Side-chain swaps in a nanobody against protease inhibitor Inh

The target was the protease inhibitor Inh from Burkholderiaceae.

Target sequence: MKILKSIPLGCALIVFSHSVGAFSHSFNGEWDWRDAPISRTFSVDLKQHGRKLRGQYCAVAQNGNRVDCDDEENSNIEGDIDAAGQSATVSFSSFFGAKNGKAKIKMSDGRLIWHIIKNPTGGEFYAPSDAILDRH

Starting nanobody, numbered sequentially along the chain: EVQLVESGGGLVQPGGSLTLSCAASGFAVRSRLMAWYRQAPGKKRELVAFIRGRGRTEYMDSVKGRFTISRDNAKNSVYLQMNSLRAEDTAVYYCAAFNRETRDYSWGQGTLVTVSS

All structures and binding effects described here were computed, and none was tested by experiment.

1. The first variant combined L33N in CDR1 with Y105L in CDR3. Binder L33 had grazed target V67, C69 and D71, while Y105 rested on V67. Predicted affinity fell sharply, and the starting nanobody remained the parent sequence. The variant could not be placed reliably, perhaps because both swaps removed nonpolar surface near target V67.

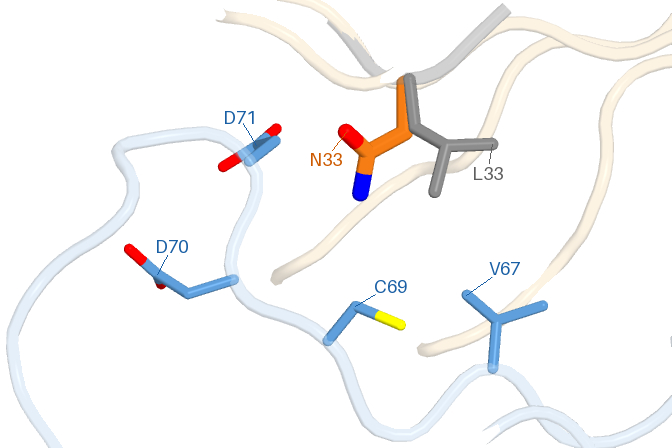
L33N beside target V67, C69, D70 and D71, with the old side chain gray, the new one orange and target residues blue. Each close-up shows one of several predicted models, with close polar atoms joined by dashes; the discussion ignores those that don't recur across predictions.

2. Next came S31Y in CDR1 and R52L in CDR2. The serine had brushed target D71, and the arginine had lain against C58. This variant ranked lower. The tyrosine added little, and the leucine only skimmed target Q56, C69 and D70. Despite new hydrogen bonds nearby, binder R56 lost its salt bridge to target D45, which may have contributed.

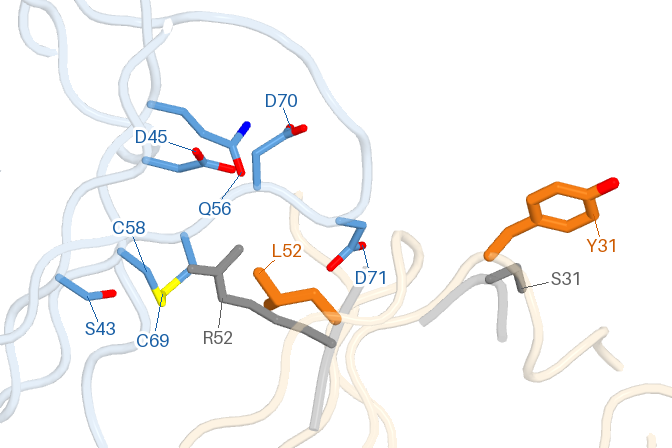
R52L and S31Y, with target residues including Q56, C58 and D71.

3. R52G removed the side chain touching target C58, while R100E reversed a CDR3 charge that had paired with target D70, D71 and E72. The swaps were predicted to diminish binding greatly. No dependable complex emerged, but repulsion between glutamate and that acidic loop was a plausible cause.

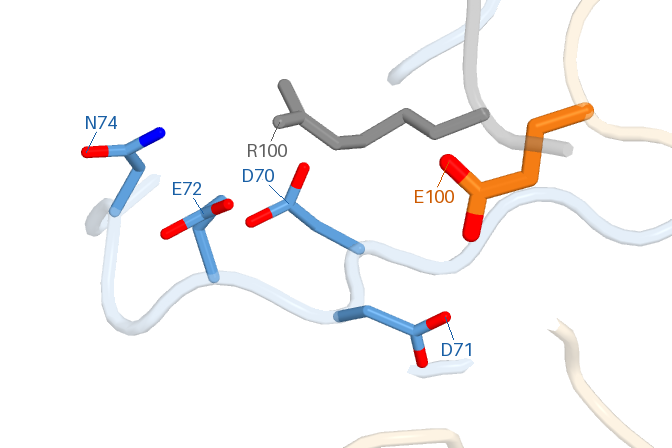
R100E with target D70, D71, E72 and N74.

4. F50M and R52N changed CDR2 residues that both touched target C58, with the phenylalanine also covering V60. Predicted affinity was essentially unchanged, and the parent sequence was kept. Methionine settled against target V60 and V67, asparagine made only glancing contacts, and binder G53 gained a backbone hydrogen bond to target D71. In this combination, at least, R52 appeared replaceable.

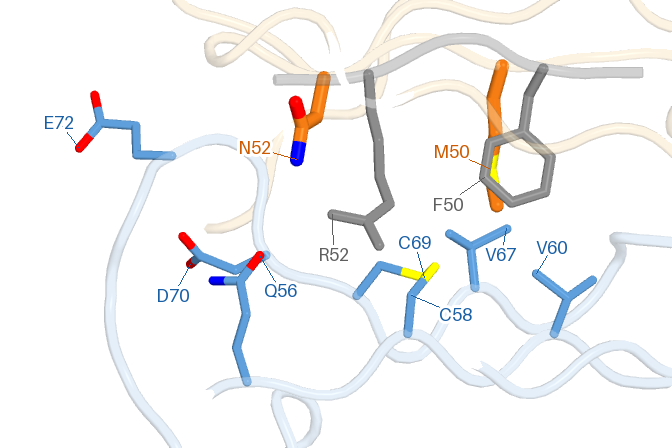
R52N and F50M, with target residues including Q56, C58, V60 and V67.

5. L33I reshaped the leucine lying loosely beside target V67, C69 and D71, and N99R replaced a CDR3 residue with no lasting target contact. The variant ranked higher and became the parent sequence. Isoleucine fitted against target C69 and D71, and binder R100 reached target F95, although binder Y105 left V67. Beta branching may have improved the fit, while R99, still without a partner, may have complemented the acidic surface from a distance.

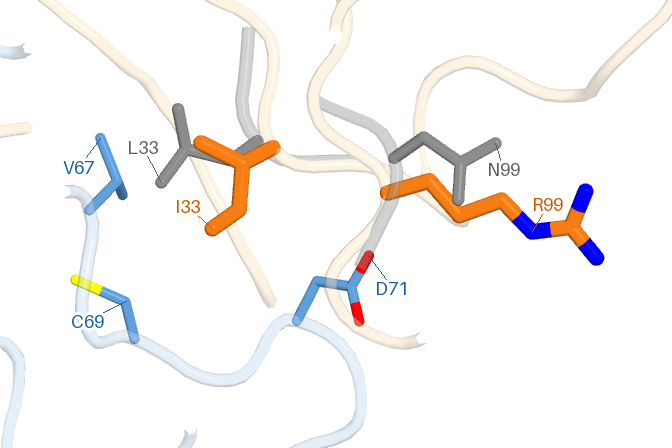
L33I and N99R with target V67, C69 and D71.

6. R32N, R52Y, G53E and Y105R came together. Binder R32 had grazed target D71, G53 had grazed D71 and E73, R52 had touched C58, and Y105 had hydrogen-bonded to the G64 backbone. Predicted affinity fell steeply. With no trustworthy placement, the cause stayed uncertain, though removing arginines and adding glutamate near the acidic loop looked unfavorable.

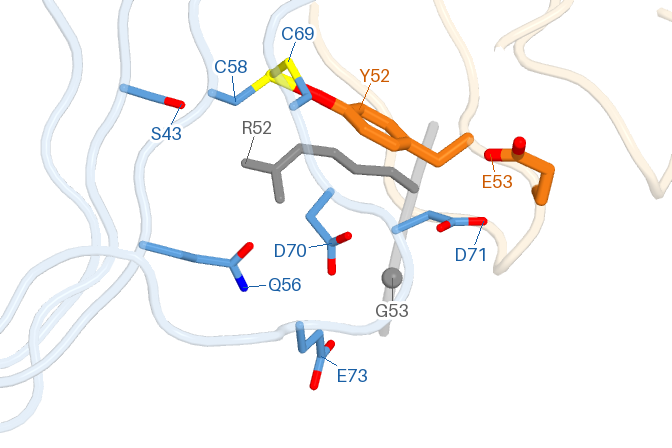
R52Y and G53E, with target residues including C58, D71 and E73.

7. S31K replaced the serine near target D71, and R103F replaced a CDR3 arginine that lay against target F96 and hydrogen-bonded to its backbone. The pair was predicted to diminish binding. Lysine only brushed target D71 and E72. Phenylalanine kept the F96 contact, but its ring could not donate a hydrogen bond, a possible reason for the decline.

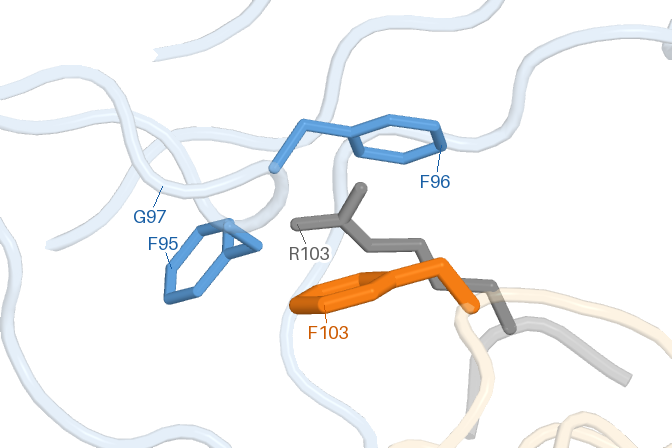
R103F with target F95, F96 and G97.

8. E101S and Y105F both lay in CDR3, where the glutamate had sat close to target D71 and the tyrosine had bonded to the target G64 backbone. Predicted affinity rose, and both swaps entered the parent sequence. Serine removed the like-charge pairing, phenylalanine leaned on target V67, and binder R52 gained a salt bridge to target D45 and a hydrogen bond to S43. Reduced repulsion, better nonpolar contact or both could have been responsible.

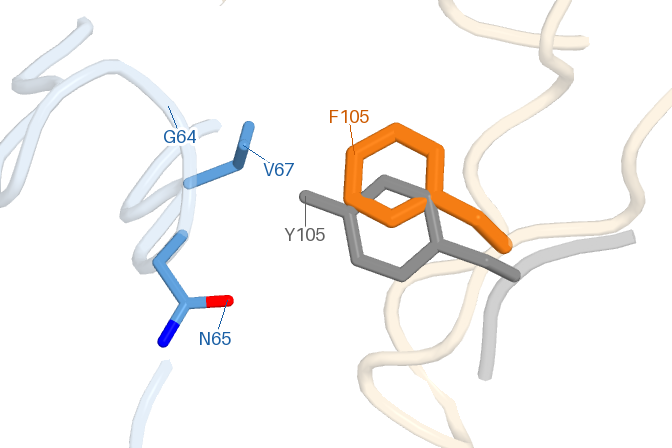
Y105F with target G64, N65 and V67.

9. This variant carried I33Y, E58Y, F98I and R100K. Binder I33 had touched target C69 and D71, E58 had hydrogen-bonded to S43 near D32, F98 had covered V67, and R100 had formed a salt bridge with D70. It ranked far lower. Both tyrosines found contacts, but I98 scarcely reached target V67, K100 lacked the D70 bridge, and the E58 hydrogen bond was gone. Those losses probably outweighed the gains.

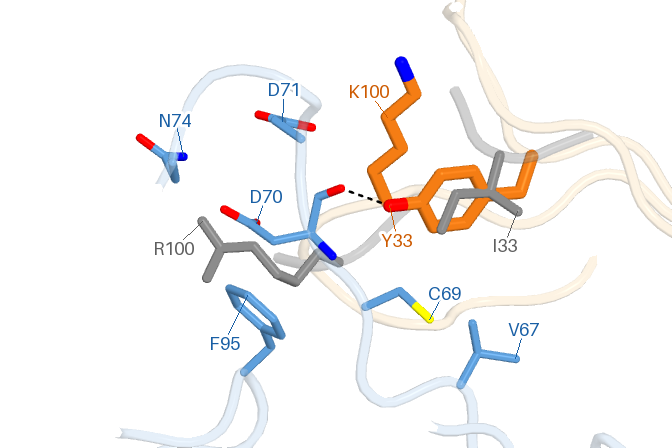
I33Y and R100K, with target residues including V67, C69, D70 and D71.

10. S31N, G55R, T57A and T102N altered lightly engaged positions across the CDRs. Binder S31 had skimmed target D71 and T57 had skimmed H136, while G55 and T102 had no stable partners. The set was predicted to boost binding and gave the new parent sequence. Binder R55 took over from R52 a salt bridge to target D45 and a hydrogen bond to Q56. Binder N102 bonded to the target N65 backbone, and F50 spread onto V67 and C69. N31 and A57 made no persistent contacts, so R55 and N102 seemed the likelier contributors, though neither was tested alone.

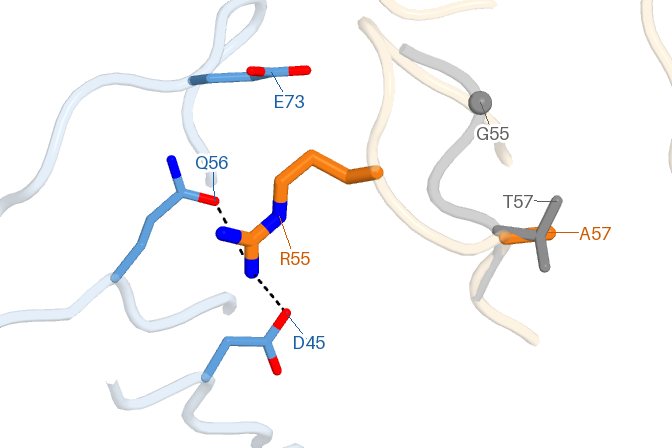
G55R and T57A with target D45, Q56 and E73, the old binder overlaid on the new pose.

11. A28T, E58N, F98L and N102T followed. Binder A28 had no regular contact, E58 had engaged target S43 and C58, F98 had rested on V67, and N102 had bonded to N65. Predicted affinity fell a long way. N58 hardly reached target S43, and the other new residues held no contacts. Like isoleucine before it, leucine seemed a poor substitute for the ring at position 98, although the shortened side chain at 58 could also have mattered.

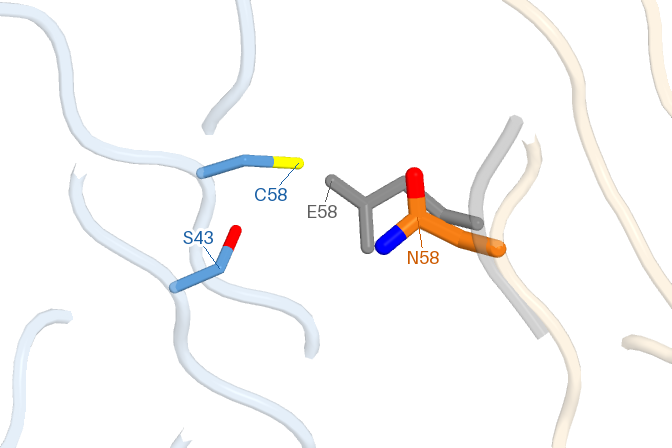
E58N with target S43 and C58.

12. R56Q was paired with N102M. In CDR2, R56 had formed salt bridges with target E30, D32 and D45 and touched H136, while N102 held the N65 backbone. The variant ranked much lower. The nanobody shifted, and methionine lost the N65 bond. Q56 still hydrogen-bonded to target E30 and D32, but a neutral residue probably could not replace a positive charge amid these carboxylates.

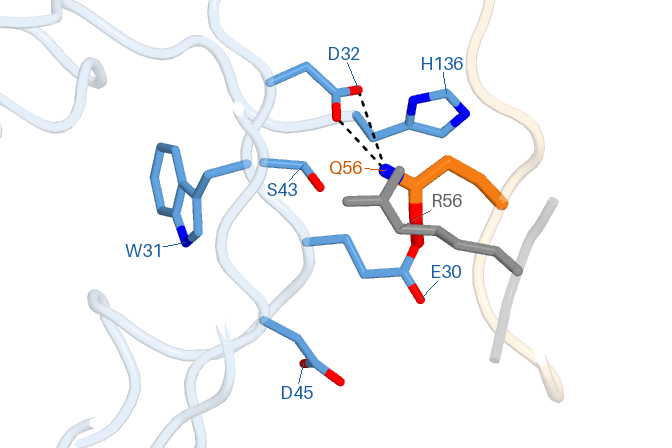
R56Q, with target residues including E30, D32, D45 and H136.

13. R52Y and N102R replaced the residues contacting target C58 and N65, respectively. They were predicted to diminish binding severely. Tyrosine kept the C58 contact, but R102 found no steady partner, and binder R55 lost its links to target D45 and Q56. The ring may have disturbed CDR2, compounding the loss of the N65 bond.

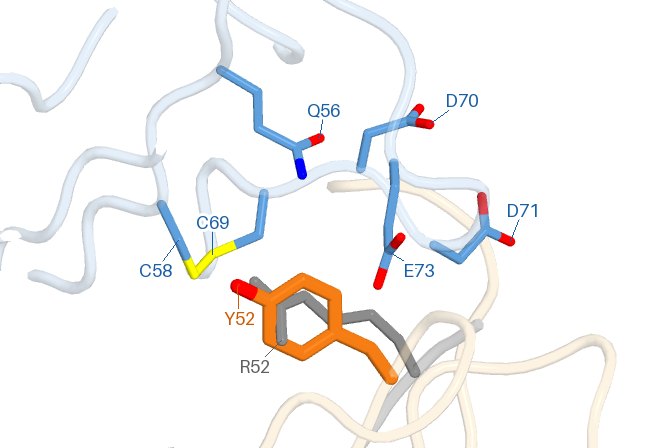
R52Y, with target residues including Q56, C58 and C69.

14. F98D and R100K changed the ring on target V67 and the arginine spanning target D70, D71 and F95. Predicted affinity fell heavily. Aspartate gave up V67 and brought a negative charge near D71. Lysine formed a salt bridge with D71 but lost D70 and F95, suggesting that arginine's reach and broad guanidinium group mattered as well as its charge.

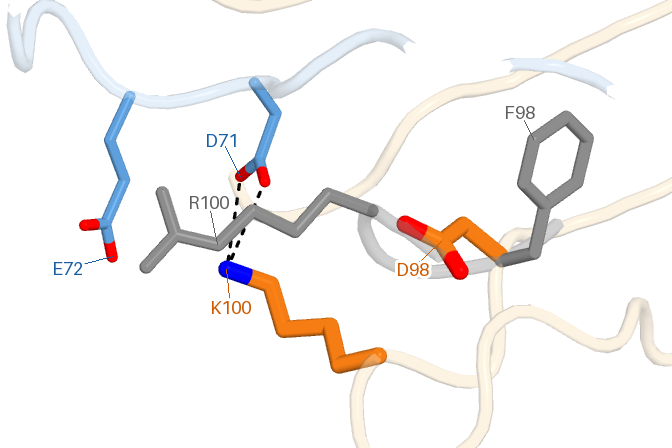
R100K and F98D with target D71 and E72, the old binder overlaid on the new pose.

15. F50P was combined with R55Q. Binder F50 had covered target C58, V60, V67 and C69, and R55 had engaged D45 and Q56. The variant ranked far lower, and its position on the target was unresolved. Proline probably stripped away nonpolar contact and distorted the strand, while glutamine could not supply a salt bridge.

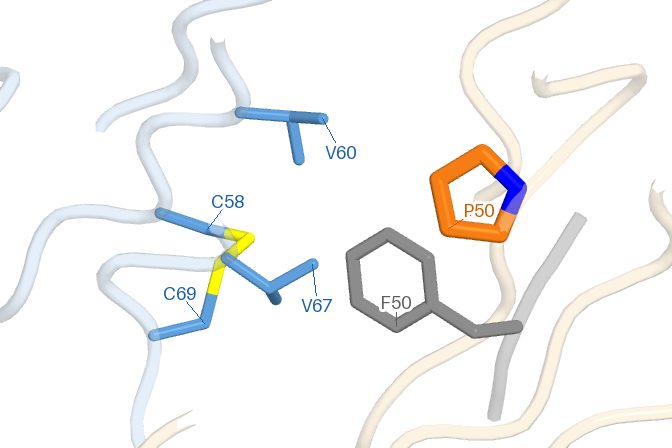
F50P with target C58, V60, V67 and C69.

The best design was variant 10, which ranked far higher than the start and carried S31N, L33I, G55R, T57A, N99R, E101S, T102N and Y105F.

Final sequence: EVQLVESGGGLVQPGGSLTLSCAASGFAVRNRIMAWYRQAPGKKRELVAFIRGRRRAEYMDSVKGRFTISRDNAKNSVYLQMNSLRAEDTAVYYCAAFRRSNRDFSWGQGTLVTVSS

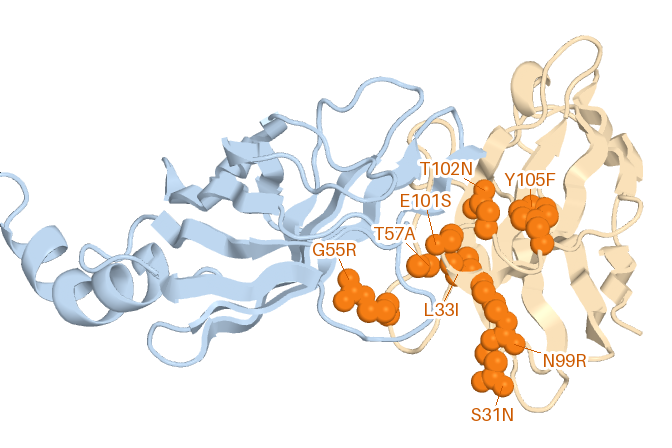
The final complex, with the target pale blue, the binder pale orange and side chains differing from the start as orange spheres.

The predictions favored a binder that covered the target's nonpolar patch with aromatic rings and met the surrounding acids with arginines. Binder F50 lay across target C58, V60, V67 and C69, supported by F98 on V67 and framework L47 and M60 on V60. Binder R55 paired with target D45, R56 with E30, D32 and D45, and R100 with D70, while compact I33 fitted against D71. Hydrogen bonds completed the interface, running from binder Y37, L47, S101 and N102 to the target backbone and from E58 to target S43.

The predictions disfavored variants that put acidic side chains near target D70 to E73, aliphatic residues at binder position 98, lysine at 100, glutamine at 56, tyrosine at 52 or proline at 50. Positive charge seemed most useful where it could reach a partner, and methionine at 50 was tolerated alongside asparagine at 52. Because every variant combined swaps, each of these single-position preferences remained an inference.